Substitutions in a nanobody against a PIN domain protein

The target was a PIN domain-containing protein from Pseudomonadota: MRIVLDTNAVLDLLHWHNAELDPVARALAGGRARLLCDAACLRELRTVLRYPKFGLDETAGAALYAAYLALIEELPLPEQPDPTLPRCRDREDQKFFDLAVRGHADLLVSRDRAVLRLGRHRLCPPTLKVVAPPALPALLD

The binder was a nanobody, which began as this sequence: QLQLVESGGGLVQAGGSMRLSCAASRNIADYNMGWHRQAPGKQRELVAKIQGSSTHYADSVKGRFTISRDNTKNTVYLQMNSLKVEDTAVYYCAALDYGSLELYWGQGTQVTVSS

The predicted pose of the binder on its target:
């Protein structure tokens, strides 16, 4: 199972330890899943980890980032955006959908309504499910 | 508790080769294993990682370094070829614990590449 997490889902997994992401952690530990990421999504995570609202000092933020790097398969960025893909109303989240399509992901995990809407778009690959965390037990367990 | 012990570091001339070993205190088959390095005054960086048969390398070492493991010996290796002065660093073995989603670190082994 090939999975893309948006930035908030990464924080739910590694910072908040939100139990709704436990199916992802179990699938990773069981070798049943892998996480996909790219440099653009990694840059967003680095930026967000510095936000005061997460209460992470530099050491804790670096440790979280290193753990995420250990978990992911990093894909190269494309030279150009794919113009055939549906547009996300939240332009900052387009990169997660583009990564999921380019990486042949089975799942894109997000709570963002604009991202979730892309999963229902006619041009969304039929093999890609865009889901919120509550749907994960049925898909991964 | 998982313990990691690196060995095989030392002094080597540029263009030379060296193999690092990381002995684990228990079975590593289900761990995501990796090598990181830290040069003086620099941040620690990922060099290579292995999960199952899947490997990943930093761009600066691709084609020169090879990560491998022997699960029967609970050991991870880093074969380093065509070494450069900029490869000089302390090299750390790391294991990702899926229970805590945290890295466990070895104590490190010094690699010094002289011109």
């Amino acid at each position: 199972m090939r999975i893309v997490l948006d930035t908030n889902a990464v924080l739910d997994l590694l910072h908040w330890h939100n139990a709704e992401l436990d199916p992802v952690a179990r699938a990773l530990a069981g070798g049943r899943a892998r996480l996909l990421c790219d440099a653009a999504c990694l840059r967003e995570l680095r930026t967000v980890l510095r936000y005061p609202k997460f209460g992470l000092d530099e050491t804790a933020g670096a440790a979280l980032y290193a753990a995420y790097l250990a978990l992911i398969e990093e894909l190269p960025l494309p030279e150009q955006p794919d113009p055939t893909l549906p547009r996300c109303r939240d332009r900052e989240d387009q990169k997660f959908f583009d990564l999921a399509v380019r990486g042949h992901a089975d799942l894109l995990v997000s709570r963002d309504r604009a991202v979730l809407r892309l999963g229902r778009h006619r041009l969304c690959p039929p093999t890609l499910k865009v889901v919120a965390p509550p749907a994960l037990p049925a898909l991964l367990d | 508790q998982l313990q990691l012990v690196e060995s095989g570091g030392g002094l080597v001339q540029a263009g030379g080769s060296m193999r690092l070993s990381c002995a684990a205190s228990r079975n590593i088959a289900d761990y995501n294993m990796g090598w990181h390095r830290q040069a003086p005054g620099k941040q620690r960086e990922l060099v290579a990682k292995i999960q199952g048969s899947s490997t990943h390398y930093a761009d600066s070492v691709k084609g020169r370094f090879t990560i491998s493991r022997d699960n029967t010996k609970n050991t991870v290796y880093l074969q380093m070829n065509s070494l450069k002065v900029e490869d000089t660093a302390v090299y750390y073995c790391a294991a990702l614990d899926y229970g805590s989603l945290e890295l466990y670190w070895g104590q490190g082994t010094q690699v010094t590449v002289s011109s």

Residues are numbered sequentially along each chain, not by an antibody scheme. All structures and outcomes here were computed, not measured, and real binding may differ.

The site was a largely helical, nonpolar surface. From the binder's CDR1, N32 hydrogen-bonded to the backbone of target A70, and from CDR2, K49 did the same with target L69 and I72. CDR3 supplied hydrophobic contacts: L96 lay against target A70 and L71, Y98 against target L28, A29 and L71, L101 against target L13 and L14, and L103 against target A66 and A67. Each trial made substitutions in the best binder so far, which we will call the reference.

The first trial was Q51→Y in CDR2, and it scored far below the reference. The glutamine had only grazed target L28, and with tyrosine the binder could not be placed reliably. A rigid ring may have fitted poorly there, though so faint a contact explained little.

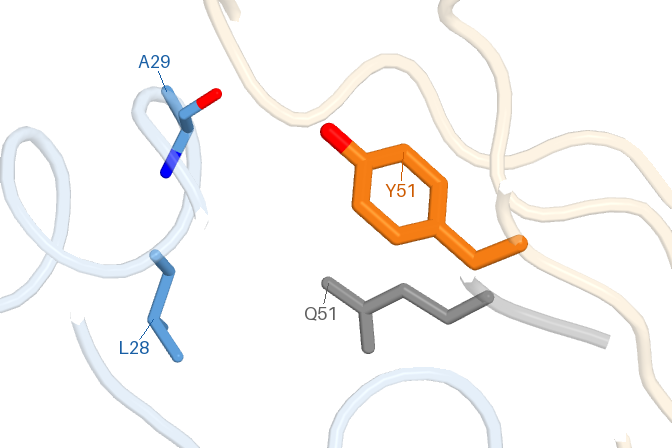
Q51→Y near target L28 and A29, with the old side chain in gray, the new one in orange and target residues in blue. Here and below, any dashes link polar atoms that lie close in one sampled model; the description keeps to bonds found in a majority of the models.

The second trial paired N32→G with Y98→M, and predicted affinity was lower. Gone were the amide that bonded to the backbone of target A70 and the ring that covered target L28, A29 and L71. No dependable pose emerged, and the loss could not be assigned to either substitution.

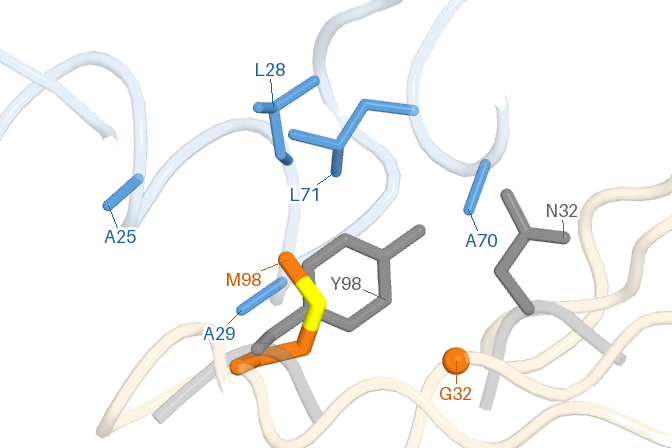
N32→G and Y98→M, with target A25, L28, A29, A70 and L71.

Next came K49→F, whose predicted effect was strongly negative. Lysine had rested against target A70 while bonding to the backbone of L69 and I72. Its amino group suits exposed carbonyl oxygens, whereas a phenyl ring has no donor to offer them, which probably explained why the complex became uncertain.

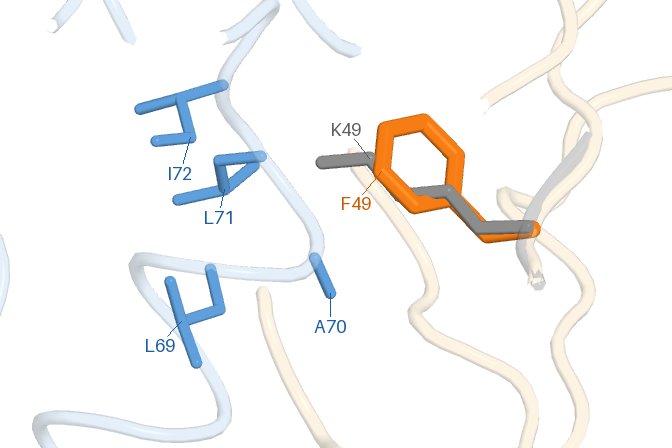
K49→F laid onto the reference pose, beside target L69, A70, L71 and I72.

With G99→R in CDR3, the design scored far below the reference. Glycine had made no lasting contact with the target, yet the variant had no clear binding mode. Lost contacts could not account for that; perhaps the long, positive side chain was hard to accommodate in this loop.

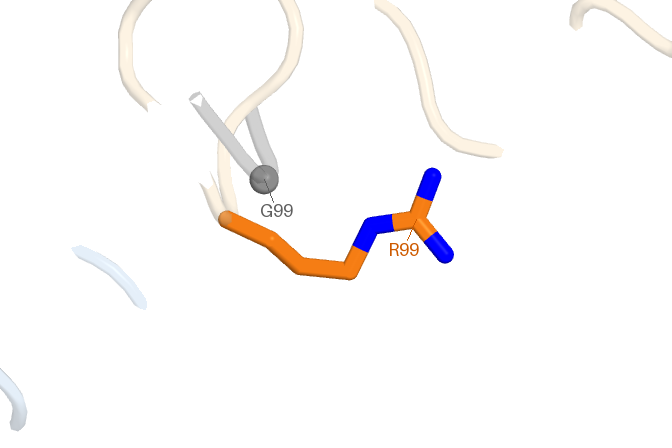
G99→R, with no target residue close enough to be drawn.

The fifth trial, N32→V, lowered predicted affinity. Valine's side chain could not replace the asparagine's hydrogen bond to the backbone of target A70, and the binder's placement became doubtful. In this setting, the bond seemed to matter.

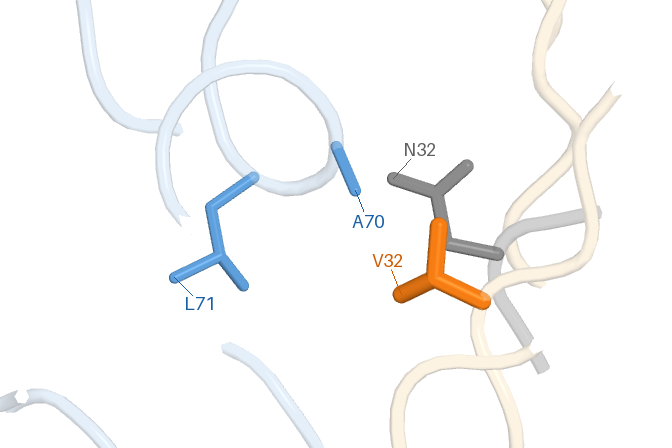
N32→V beside target A70 and L71.

Then came Y98→L, which scored far above the reference and took its place. Tyrosine had pressed against target L28, A29 and L71, while leucine only brushed those residues and A25. Elsewhere, however, binder H56 gained contact with target E74, and binder L96 with target A67. A reasonable reading is that a smaller, still hydrophobic side chain let the rest of the binder settle more closely.

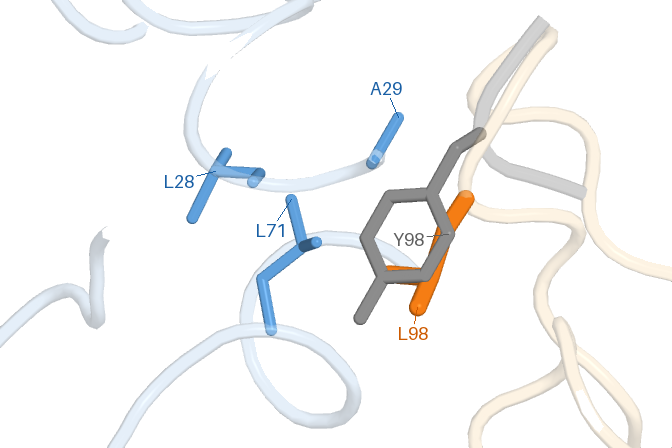
Y98→L among target L28, A29 and L71.

On the reference now carrying L98, S54→D and L96→R together had a strongly negative predicted effect. Binder S54 had no persistent partner, but L96 had sat against target A67, A70 and L71, and the variant gave no trustworthy pose. Putting a charge on that nonpolar patch was the likelier cause, although neither substitution was tried alone.

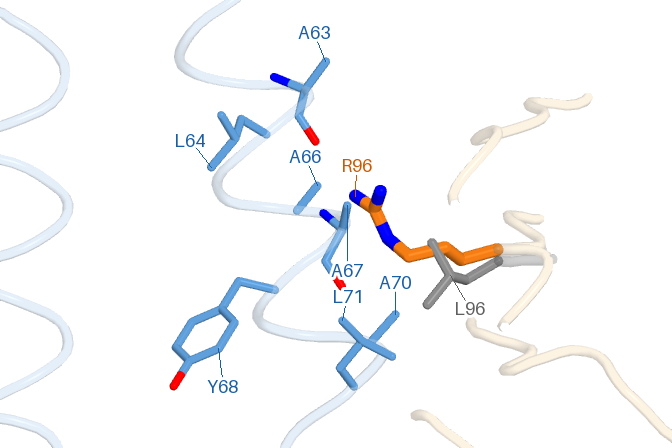
L96→R laid onto the reference pose, with target residues including A66, A67, A70 and L71.

The eighth trial returned to N32→V, and predicted affinity was higher, so V32 joined L98 in the reference. Valine exchanged the hydrogen bond to target A70 for nonpolar contact with it. Binder K49 picked up a bond to the backbone of that same alanine and rested against it, while binder H56 lost touch with target E74. Notice that this substitution had scored below the reference when position 98 was tyrosine. Possibly L98 allowed a fit in which the lysine could take over the asparagine's role.

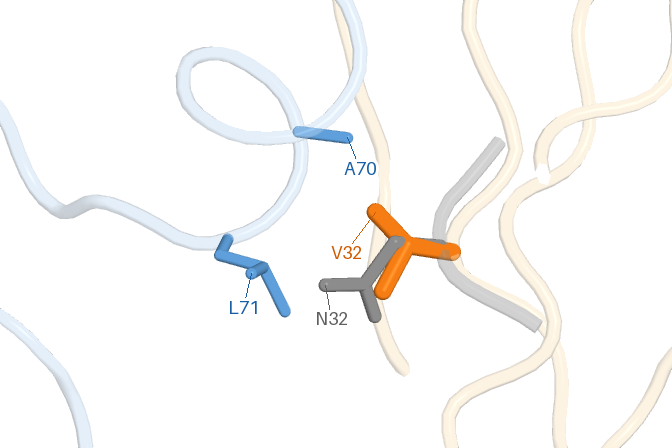
N32→V in the design carrying L98, beside target A70 and L71.

Next, A29→D and Y31→F were made together in the binder's CDR1; the predicted effect was positive, and both were carried forward. Neither position held a consistent contact with the target before or after. The contacts therefore left the gain unexplained, and neither substitution could take the credit alone.

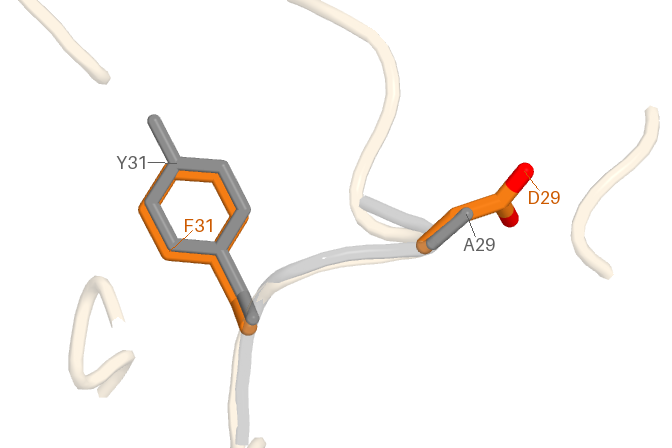
Binder A29→D and Y31→F, with no target residue near enough to show.

S53→T in CDR2 scored about level with this new reference. Neither serine nor threonine engaged the target in a sustained way, so the added methyl group apparently had little to act on.

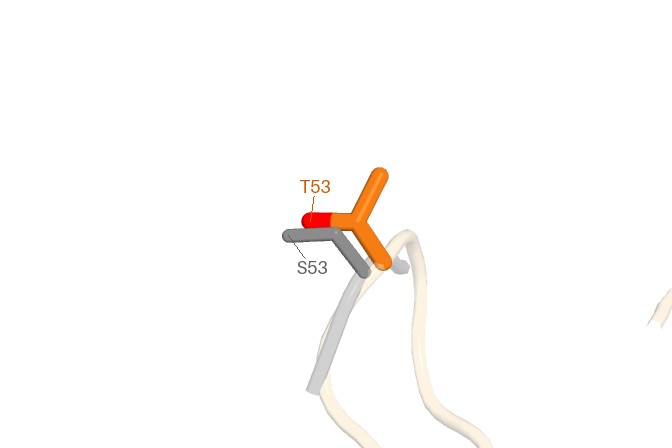
S53→T, with no target residue within drawing distance.

D30→G in CDR1 left predicted affinity essentially unchanged, and the reference kept its aspartate. The position had no regular target partner in either form, suggesting that its charge contributed little.

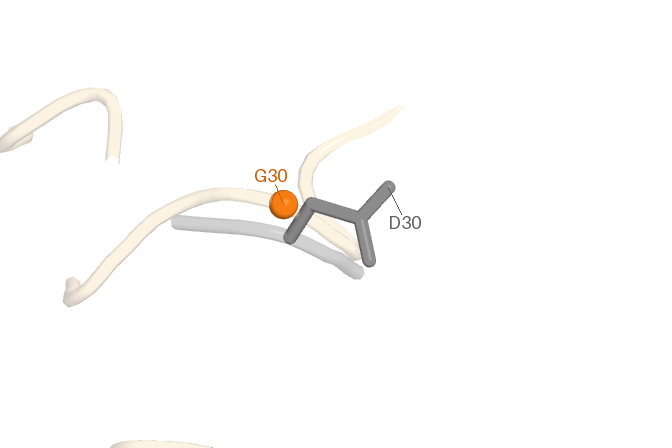
D30→G, with no target residue close enough to appear.

The twelfth trial repeated K49→F, and it scored far below the reference. By now the lysine bonded to the backbone of target L69, A70 and I72, and without it the pose was again unreliable. The intervening substitutions had evidently not made this polar anchor dispensable.

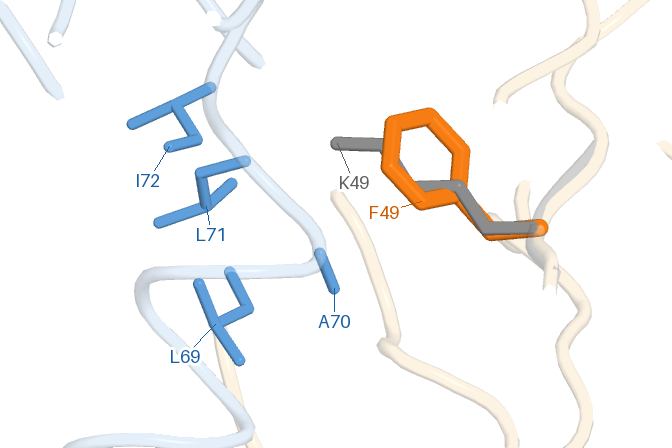
K49→F laid onto the current reference pose, with target L69, A70, L71 and I72.

For Q51→R, the predicted effect was roughly neutral, and glutamine stayed. In this reference it had no stable contact, while arginine just reached target L28 and G31. A flexible chain may have been easier to house at this edge than the earlier tyrosine, though the two were tried on different references.

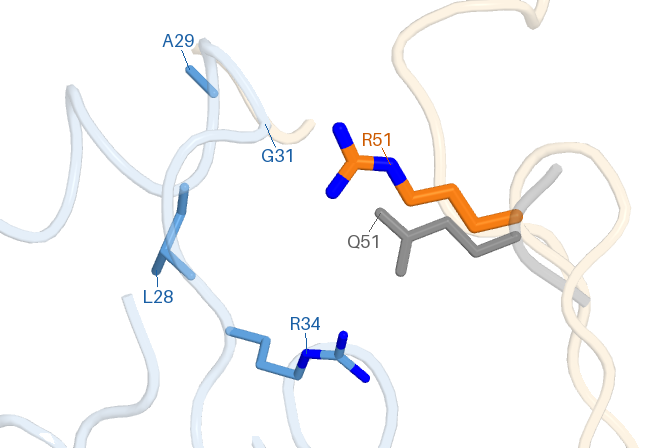
Q51→R near target L28, A29, G31 and R34.

G99→E scored about the same as the reference and was not kept. Glycine and glutamate each only skimmed target A29, so glycine itself was apparently not required. The contrast with arginine could have reflected charge, size or the changed background.

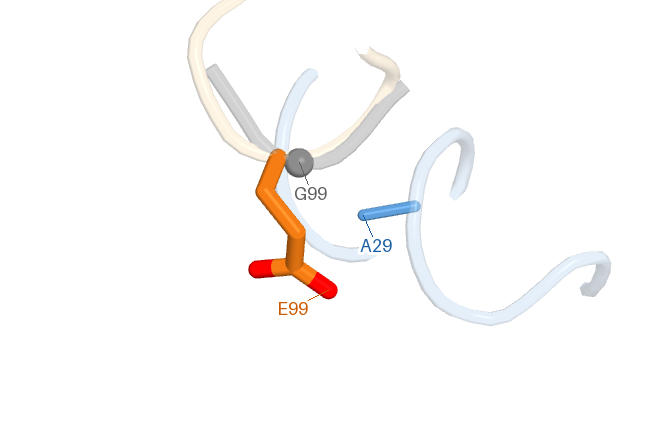
G99→E beside target A29.

With L98→A, predicted affinity was much lower. Leucine had made only light contact with target A25, L28, A29 and L71, yet trimming it to a methyl group left no convincing complex. Taken with tyrosine, this suggested a preferred size: enough hydrocarbon to cover the patch without crowding it.

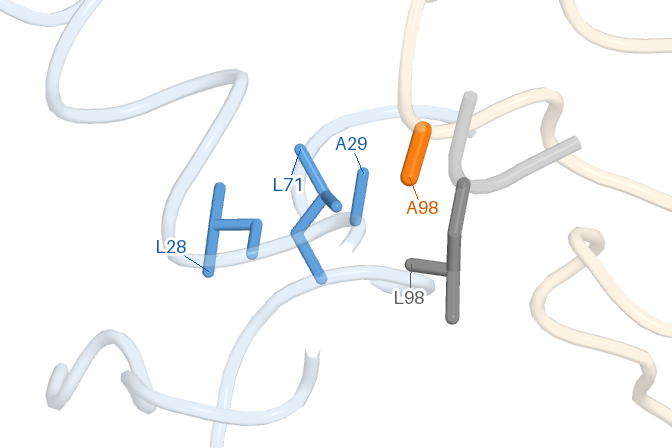
L98→A among target L28, A29 and L71.

K49→E had a large negative predicted effect. In place of a donor for the backbone of target L69, A70 and I72, it offered a carboxylate, which would be expected to repel carbonyl oxygens. The binder's position could no longer be assigned with confidence.

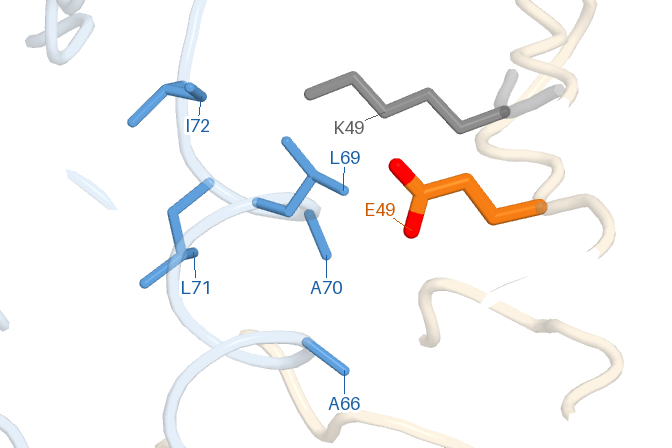
K49→E with target A66, L69, A70, L71 and I72.

K49→Y scored far below the reference. The lysine's bonds to target L69, A70 and I72 gave way to an uncertain pose. Tyrosine can donate a hydrogen bond, but a hydroxyl on a rigid ring probably could not stand in for a charged amino group on a flexible chain.

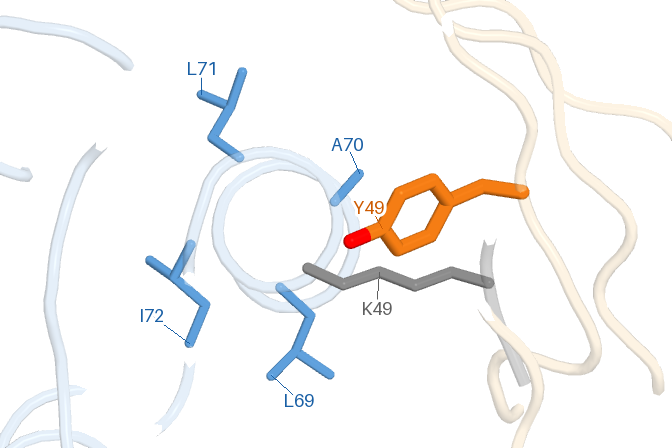
K49→Y with target L69, A70, L71 and I72.

The best design overall came from the ninth trial and carried A29→D, Y31→F, N32→V and Y98→L. It scored far above the start, with a confidently predicted interface. Its sequence was: QLQLVESGGGLVQAGGSMRLSCAASRNIDDFVMGWHRQAPGKQRELVAKIQGSSTHYADSVKGRFTISRDNTKNTVYLQMNSLKVEDTAVYYCAALDLGSLELYWGQGTQVTVSS

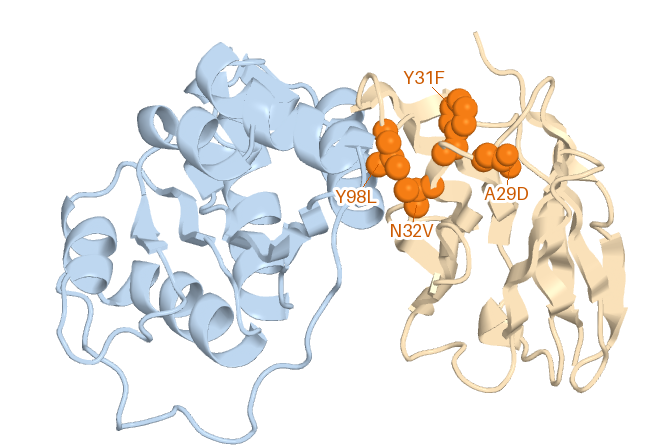
The whole final complex, with the target in pale blue, the binder in pale orange and side chains that differ from the start as orange spheres.

So what did this target want from a binder? The predictions favored a lysine at binder position 49, bonding to the backbone of target L69, A70 and I72, amid hydrophobic contacts. Binder V32 lay on target A70, L96 on target A67, A70 and L71, L101 on target L13, L14 and L71, and L103 on target A66 and A67. From the framework, L46 met target L69 and W105 met target A66, though these, like L101 and L103, were never varied. At binder position 98 the predictions preferred leucine to tyrosine or alanine, and valine at 32 was favored only once that leucine was present. The binder's D29 and F31 helped as a pair, for no evident reason.

The predictions argued against aromatic or acidic replacements for K49, against tyrosine at 51 and arginine at 99, at least in the starting design, and probably against arginine at 96.